Client: The target is a bacterial DUF1540 domain-containing protein: MACGCGSTNGDGKKICDLVRSKGFEAMPTKVEHTIECTCGKEFKMTQLVQDCPHCGITYAVTPCSSDKKENIASCGENY

The starting design is an antibody Fv: VH: QVQLVESGGNVVQPGRSLRLSCTASGFTISDAFMHWVRQAPDKGLEWVAIIRVVESMKFYADSVKGRFTISRDNSKDTLYLQMNSLRAEDTAVYYCAKQTDPDTGSRAMDVWGQGTTVTVSS VL: DIQMTQSPSTLSASVGDRVTITCRASQSIYRELAWYQQKPGKAPKLLIYKASNLQSGVPSRFSGSGSGTEFTLTISGLQPDDFATYYCQQDLDWYTFGQGTKVEIK

Modelled complex:
């Protein structure tokens, strides 16, 4: 699958919109990540768009960038 | 099996308050995102409120914000909806609902109670 | 706010028919849509989540499709148990239900 990574400058909503527009939201990340959510809890991120199971904050990453935790961005409390 | 049972619905006058309860069995209520959804007579469904696993994460539809408060008592596995300043348009059957498990990737509501009826009339 | 419009409002059908219900969103909701069934005096029951995923325990005659702004629920080979009202719901940006589609016996 061709990597369609454009720069979103860390804007999580733009990343989330991009990934969802391509239908990739349930695609696995290249590597499983442990996310330290801003709610203070941790969760395992395994898909390109995923909600924190504790507080519901949505996180997103593009397919090309999904091998590195620092590329994962917050999309909001319910997006 | 997983069940939700609402109670506390009543006939009340406008401006009064009412508290609804929803008792969960077959799962721990504090481990799930929980919702209230209402349905006016012969009308469709309207989302009202959510409380998440992080208890401070409470959100409301604009139509009830400032008047309704969602809460829970984890020791009783019970969800509450405190309804203040009730209006005629709050007349509805009130359902509590459990959001699907996070591993589904979905925000849909997979378990519903049978509802409790609130009538606000003079 | 994202608005959800269903069509038709009421649909008459016979047992064995193929029934299609449409749900339209006022803006793209991608695949963030659920379908529910509700019978009179009963609670809603989840049928489909994420536009096309069949909920556990729901008969395979139910299917969902669509993305973006237009979605369909299809019942292939309508059964007596399927006469009910059906609601779509977006869950991208909070929660909004369609107004419902009543499927009744012809």
């Amino acid at each position: 699958m061709a990597c369609g990574c454009g720069s979103t400058n860390g804007d999580g909503k733009k990343i989330c919109d991009l990934v969802r527009s391509k239908g990739f939201e349930a695609m696995p990340t290249k590597v499983e990540h442990t996310i330290e959510c801003t709610c203070g809890k941790e969760f395992k991120m395994t898909q390109l768009v995923q909600d924190c199971p504790h507080c519901g904050i949505t996180y997103a990453v593009t397919p090309c960038s999904s091998d590195k935790k620092e590329n994962i961005a917050s999309c909001g409390e319910n997006y | 099996q997983v069940q939700l049972v609402e109670s506390g619905g009543n006939v009340v006058q406008p401006g009064r308050s009412l508290r609804l309860s929803c008792t969960a069995s077959g799962f721990t209520i504090s481990d799930a995102f929980m919702h209230w959804v209402r349905q006016a007579p012969d009308k469709g469904l309207e989302w009202v409120a959510i409380i998440r696993v992080v208890e401070s994460m409470k959100f409301y539809a604009d139509s009830v914000k400032g008047r309704f408060t969602i809460s829970r008592d984890n020791s009783k596995d019970t969800l509450y909806l405190q309804m203040n300043s009730l209006r005629a348009e709050d007349t509805a059957v009130y359902y509590c609902a459990k959001q699907t498990d996070p591993d589904t990737g979905s925000r849909a509501m997979d378990v519903w109670g049978q509802g409790t009826t609130v009538t606000v009339s003079s | 706010d994202i608005q959800m419009t269903q069509s038709p409002s009421t649909l008459s059908a016979s047992v064995g028919d193929r029934v299609t219900i449409t749900c339209r969103a006022s803006q793209s909701i991608y695949r963030e849509l659920a379908w529910y069934q509700q019978k009179p005096g009963k609670a809603p029951k989840l049928l489909i989540y994420k536009a096309s995923n069949l909920q556990s325990g729901v008969p395979s005659r139910f299917s969902g499709s669509g993305s973006g702004t237009e979605f369909t629920l299809t019942i292939s080979g309508l059964q007596p148990d399927d006469f009910a009202t059906y609601y779509c719901q977006q869950d991208l940006d909070w929660y909004t239900f369609g107004q419902g589609t009543k499927v009744e016996i012809k």

Where do they meet?

Consultant: The site spans a helix bearing Asp17, Arg20 and Ser21, the nearby Glu25, the stretch from Gln47 to Thr58, and the tail from Glu77 to Tyr79. Binder residues are marked HC or LC for heavy or light chain and numbered sequentially along each; unmarked residues are the target's. All structures and binding outcomes here come from prediction, not measurement.

Client: What happens with LC Lys50 to Asn? The lysine only grazes Glu25.

Consultant: The predicted loss is large, and no reliable pose emerges. So faint a contact hardly explains that, though the positive charge may matter near Glu25. The start remains the working design.

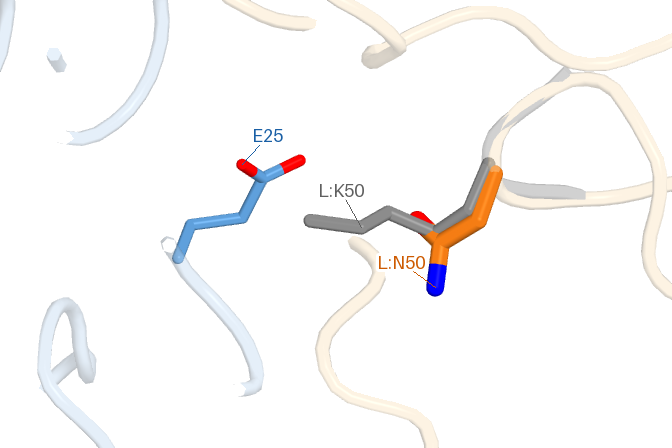
LC Lys50 to Asn, overlaid on the earlier pose near Glu25, with old side chains gray, new ones orange and target residues blue. Here and below, any dashes link polar atoms that lie close in one sampled model; some don't hold up in repeat predictions, and the text doesn't count them.

Client: LC Tyr30 hydrogen-bonds to Asp17 and rests against Arg20 and Ser21. What about LC Tyr30 to Arg?

Consultant: That is predicted to be very damaging, so the tyrosine stays. The complex has no dependable pose, perhaps because a positive charge replaces a ring beside Arg20.

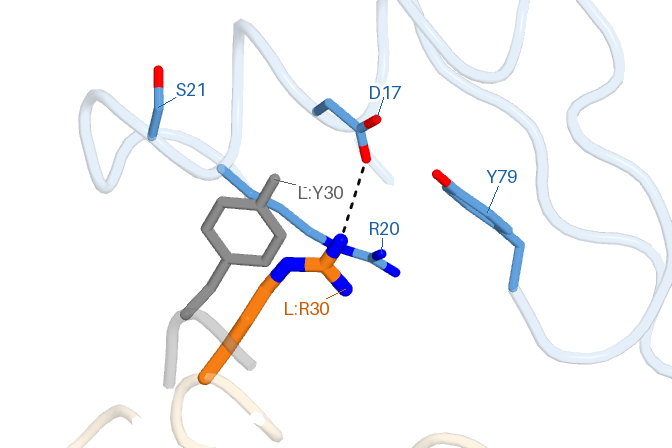
LC Tyr30 to Arg, with Asp17, Arg20, Ser21 and Tyr79.

Client: The next step combines HC Arg52 to Lys, HC Met57 to Lys and HC Pro102 to Asn. The arginine touches Cys55, Gly56, Glu77 and Asn78; the methionine, Cys55 and Glu77; the proline, Pro53.

Consultant: The modelled interface improves, and all three enter the working design. HC Lys57 keeps its predecessor's packing and adds a salt bridge to Glu77, HC Lys52 retains only Cys55, and HC Asn102 has no consistent partner. The charge pair may help, but no edit can be credited alone.

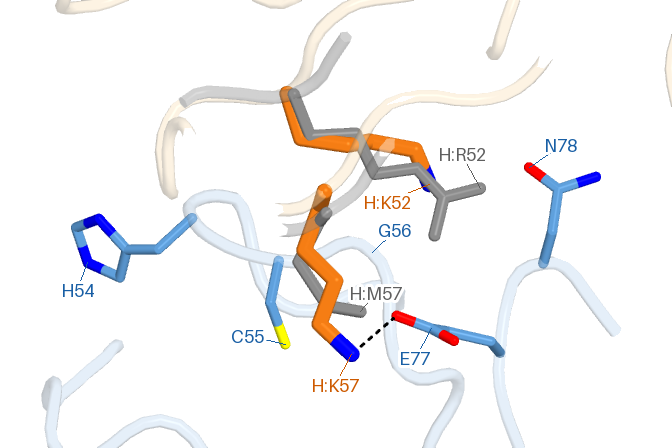
HC Arg52 to Lys and HC Met57 to Lys, with His54, Cys55, Gly56, Glu77 and Asn78.

Client: And LC Tyr30 to Thr, where the ring now lies against Arg20 and Ser21?

Consultant: The predicted effect is strongly negative, and the edit is dropped. Threonine touches only Arg20, and is probably too small to cover this part of the helix.

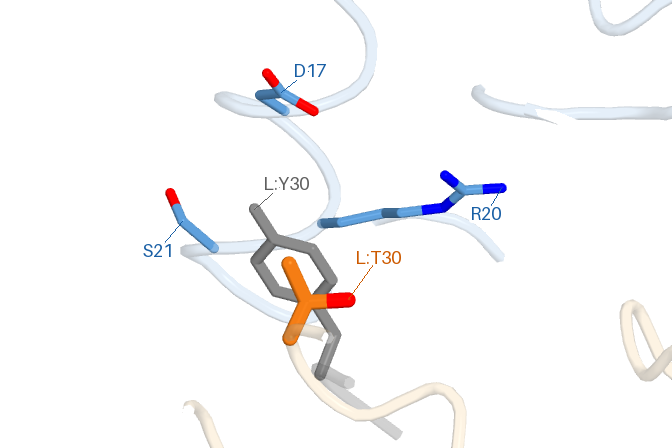
LC Tyr30 to Thr, with Asp17, Arg20 and Ser21.

Client: HC Lys52 sits against Cys55. How does HC Lys52 to Glu fare?

Consultant: It brings a large predicted loss, so lysine remains. No trustworthy pose is found. Arginine and lysine both fit here, which suggests that nearby Glu77 repels an acid.

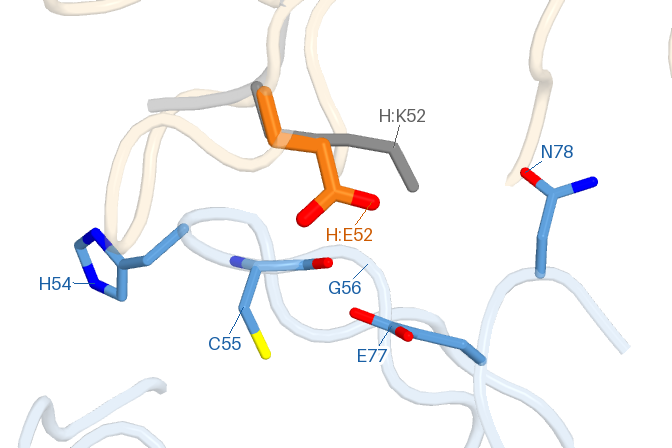
HC Lys52 to Glu, overlaid on the earlier pose with His54, Cys55, Gly56, Glu77 and Asn78.

Client: What about LC Tyr30 to Asn, at that same contact with Arg20 and Ser21?

Consultant: The modelled interface deteriorates sharply, and we keep tyrosine. Asparagine reaches Arg20 but not Ser21; a small amide seems a poor substitute for a broad ring.

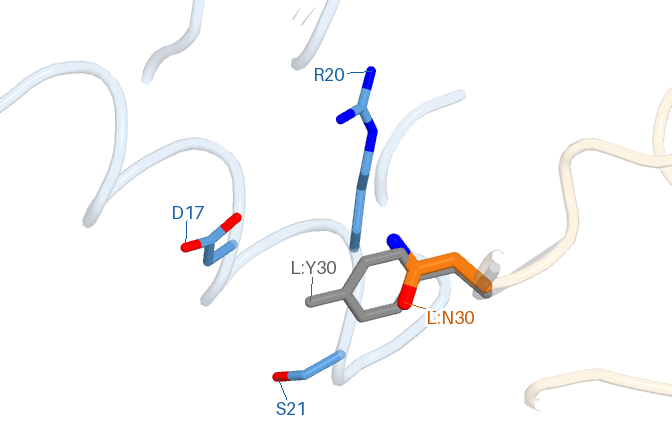
LC Tyr30 to Asn, with Asp17, Arg20 and Ser21.

Client: LC Glu32 began with a salt bridge to Arg20, but now just lies near Glu25. What does LC Glu32 to Ser do?

Consultant: It is predicted to be helpful and is carried forward. Serine makes no lasting contact, so the benefit likely comes from removing repulsion between the acids.

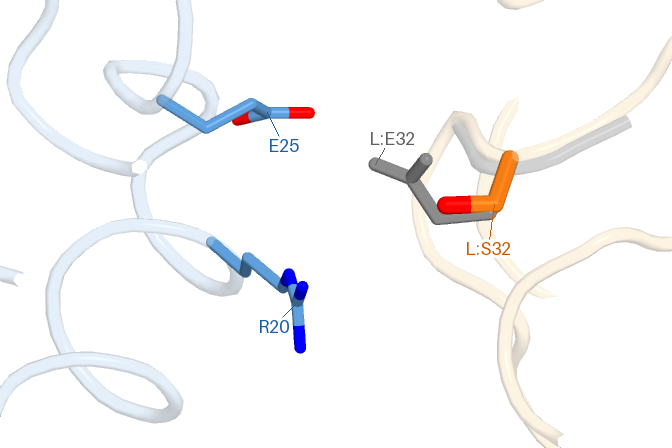
LC Glu32 to Ser, with Arg20 and Glu25.

Client: Next is HC Gly105 to Asn, in CDR-H3, where glycine just brushes Gln47.

Consultant: This is a predicted gain, and it joins the working design. Asparagine hydrogen-bonds to Gln47 and the Val49 backbone, and packs against Gln47 and Gln50. That apparently outweighs the loss of hydrogen bonds the loop had by then formed, from HC Asn102 to Gln50 and Asp51 and from HC Asp103 to Gln47.

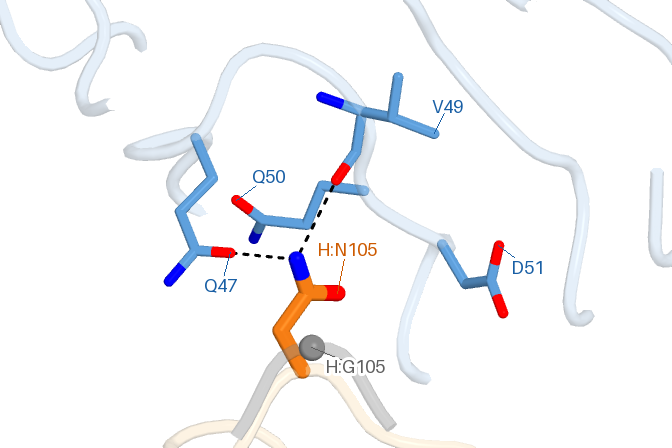
HC Gly105 to Asn, with Gln47, Val49, Gln50 and Asp51.

Client: HC Val53 touches His54 and bonds to it backbone to backbone. What about HC Val53 to Phe?

Consultant: It is predicted to be very harmful, so valine stays. Phenylalanine still touches His54, but both it and HC Val54 lose their backbone bonds there. HC Val54 also leaves Cys39, and HC Lys52 leaves Cys55. The bulky ring probably pushes CDR-H2 out of place.

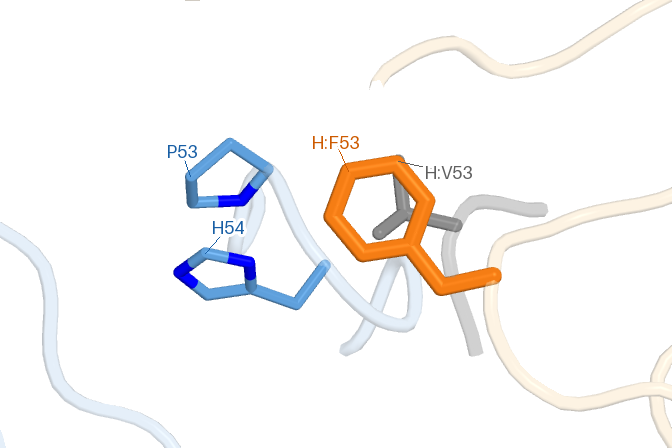
HC Val53 to Phe, with Pro53 and His54.

Client: And LC Trp94 to His, where tryptophan leans on Asn78?

Consultant: The predicted effect is negative, and tryptophan is retained. Histidine holds no steady contact, presumably because its smaller ring falls short.

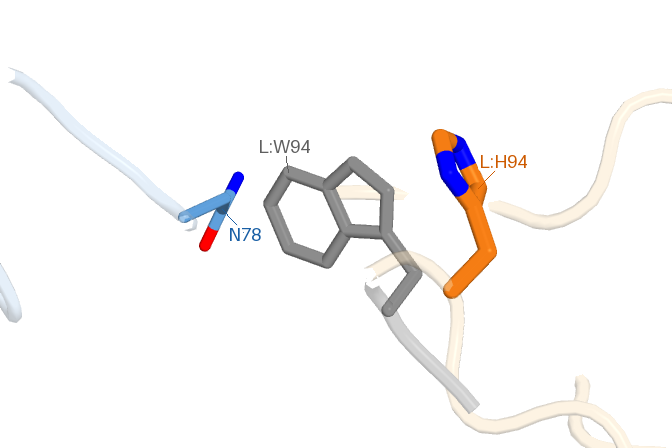
LC Trp94 to His, with Asn78.

Client: How does LC Tyr30 to Asn behave in the present working design? The ring still covers Arg20 and Ser21.

Consultant: Again a predicted loss, though milder, and it is not adopted. Asparagine touches only Arg20, while HC Asn105 trades its packing against Gln47 and Gln50 for a hydrogen bond to the Glu25 backbone. The ring still appears to be missed.

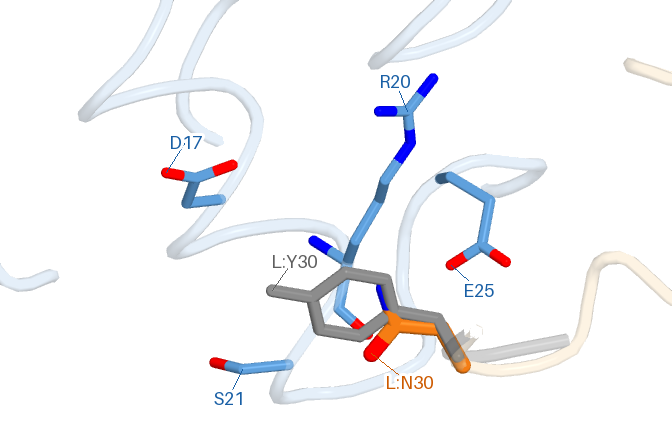
LC Tyr30 to Asn, with Asp17, Arg20, Ser21 and Glu25.

Client: LC Asp93 has no regular partner on the target. What comes of LC Asp93 to Arg?

Consultant: The edit is predicted to be advantageous, and we keep it. Arginine packs against Tyr79 and hydrogen-bonds to its side chain and backbone. HC Asn102 and HC Asp103 regain their hydrogen bonds, though HC Asn105 loses its packing with Gln50. Reaching the tail seems worth placing a like charge near Arg20.

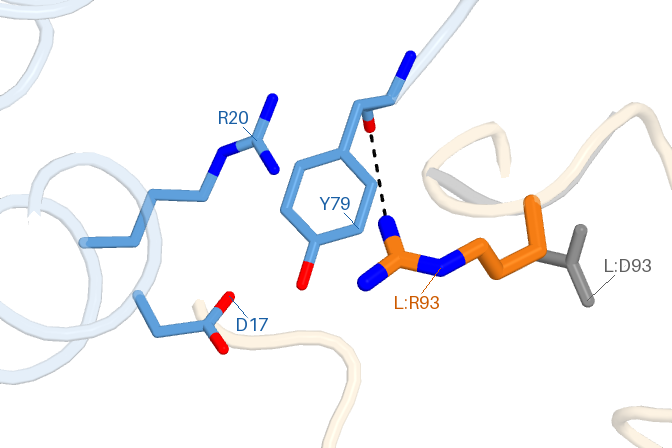
LC Asp93 to Arg, with Asp17, Arg20 and Tyr79.

Client: Now HC Arg107 to Asp. The arginine, also near Arg20, makes a salt bridge with Asp51 and hydrogen-bonds to Thr58 and the backbone of Asn78 and Tyr79.

Consultant: A large loss is predicted, with no credible pose, so arginine remains. Aspartate is short, cannot donate those hydrogen bonds, and would likely repel Asp51.

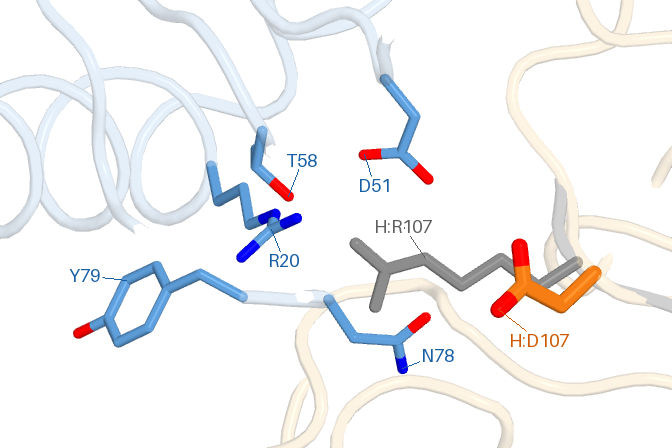
HC Arg107 to Asp, overlaid on the earlier pose with Arg20, Asp51, Thr58, Asn78 and Tyr79.

Client: HC Phe33 lies across Pro53, His54 and Gly56. What about HC Phe33 to Leu?

Consultant: It is predicted to be tolerated, without gain, so the working design stands. Leucine only skims Pro53, and HC Lys52 loses a salt bridge it had acquired with Glu77. The contacts don't explain why this costs so little.

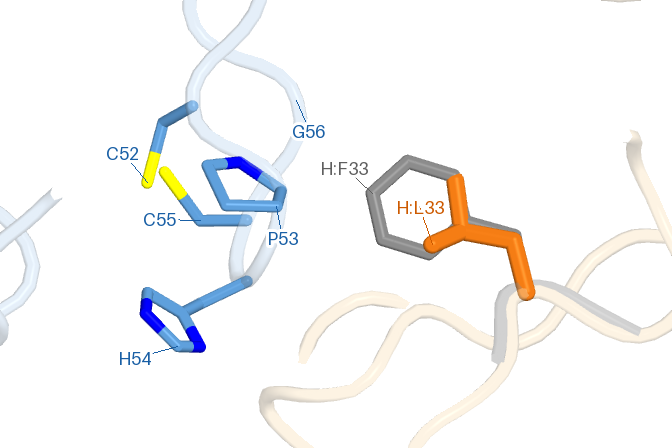
HC Phe33 to Leu, with Cys52, Pro53, His54, Cys55 and Gly56.

Client: Consider HC Phe59 to Tyr, HC Asp103 to Ser and LC Arg93 to His together. The old residues respectively pack against Glu77, bond through the backbone to Gln47, and hold Tyr79.

Consultant: The predicted effect is neutral, and none is carried forward. HC Tyr59 adds a hydrogen bond to Glu77, while HC Ser103 scarcely meets Gln47 and LC His93 only grazes the tail. Gains and losses may cancel, but this step cannot separate them.

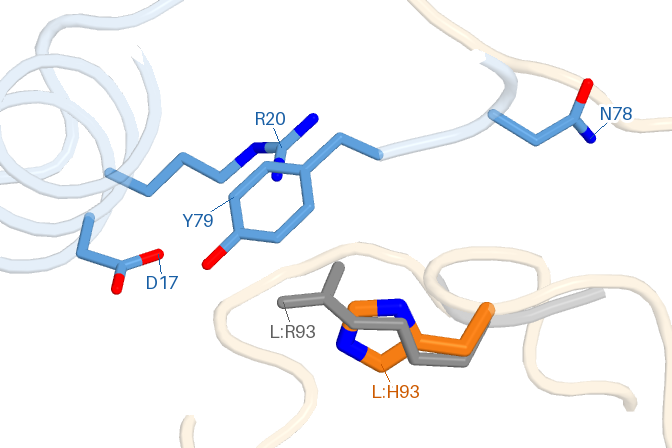
LC Arg93 to His, with Asp17, Arg20, Asn78 and Tyr79.

Client: And HC Asp103 to Glu, LC Tyr30 to Met and LC Leu92 to Asp? The aspartate's backbone bonds to Gln47, the tyrosine covers Arg20 and Ser21, and the leucine touches Arg20.

Consultant: The modelled interface deteriorates badly, and all three are dropped. Yet HC Glu103 keeps the backbone bond, LC Met30 touches Asp17, Arg20 and Ser21, and LC Asp92 forms a salt bridge with Arg20. Elsewhere, HC Asn102 loses its bond to Gln50 and LC Lys50 nears Arg20. Losing the tyrosine would fit earlier steps, but the cause is not isolated.

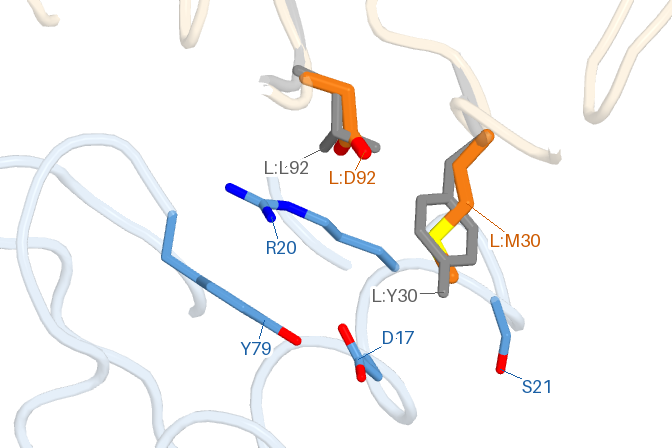
LC Tyr30 to Met and LC Leu92 to Asp, with Asp17, Arg20, Ser21 and Tyr79.

Client: What of HC Arg107 to Tyr, at the position linking Asp51, Thr58 and the tail?

Consultant: The predicted effect is severely negative, so arginine stays. Once more there is no reliable pose. Since a neutral ring fares like the acid, the positive charge and hydrogen-bond donors probably matter.

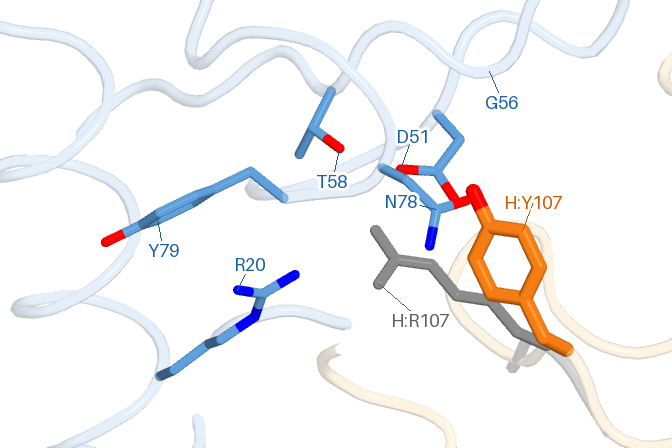
HC Arg107 to Tyr, overlaid on the earlier pose with Arg20, Asp51, Gly56, Thr58, Asn78 and Tyr79.

Client: HC Asn102 hydrogen-bonds to Gln50 and the Asp51 backbone, and touches Pro53. What does HC Asn102 to Val do?

Consultant: It is predicted to be harmless but no better, so it is not kept. Valine retains Pro53 and takes over the backbone bond to Gln47 from HC Asp103. The amide's hydrogen bonds appear dispensable.

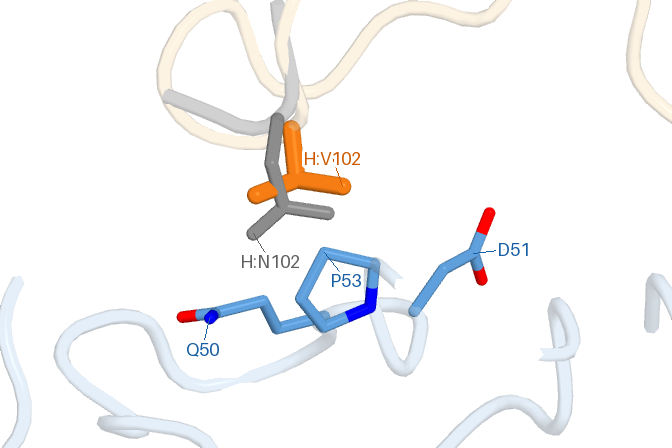
HC Asn102 to Val, with Gln50, Asp51 and Pro53.

Client: Which design is best overall?

Consultant: The working design, carrying HC Lys52, HC Lys57, HC Asn102, HC Asn105, LC Ser32 and LC Arg93. Its interface is confidently modelled and is predicted to be far better than the start's: VH: QVQLVESGGNVVQPGRSLRLSCTASGFTISDAFMHWVRQAPDKGLEWVAIIKVVESKKFYADSVKGRFTISRDNSKDTLYLQMNSLRAEDTAVYYCAKQTDNDTNSRAMDVWGQGTTVTVSS VL: DIQMTQSPSTLSASVGDRVTITCRASQSIYRSLAWYQQKPGKAPKLLIYKASNLQSGVPSRFSGSGSGTEFTLTISGLQPDDFATYYCQQDLRWYTFGQGTKVEIK

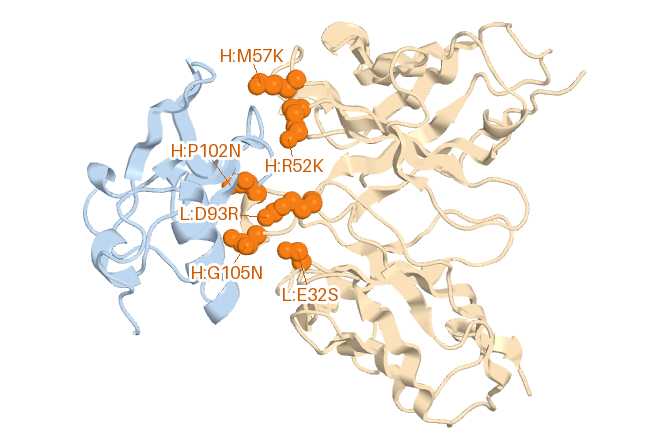
The whole final complex, with the target pale blue, the binder pale orange and side chains that differ from the start as orange spheres.

Client: So what does this target want from a binder?

Consultant: The predictions favor positive side chains facing its acids: HC Arg107 at Asp51, LC Lys50 at Glu25, where it ends in a salt bridge, and HC Lys52 near Glu77, probably supported by HC Lys57. They favor large aromatics at LC Tyr30, over Arg20 and Ser21, and LC Trp94, against Asn78. Compact HC Val53 preserves the backbone pairing with His54, while HC Asn105 and LC Arg93 supply hydrogen bonds around Gln47 and Tyr79. HC positions 33 and 102 look more forgiving.

They disfavor acids at HC 52, HC 107 and LC 32, a bulky ring at HC 53, and every tested replacement of LC Tyr30 or HC Arg107.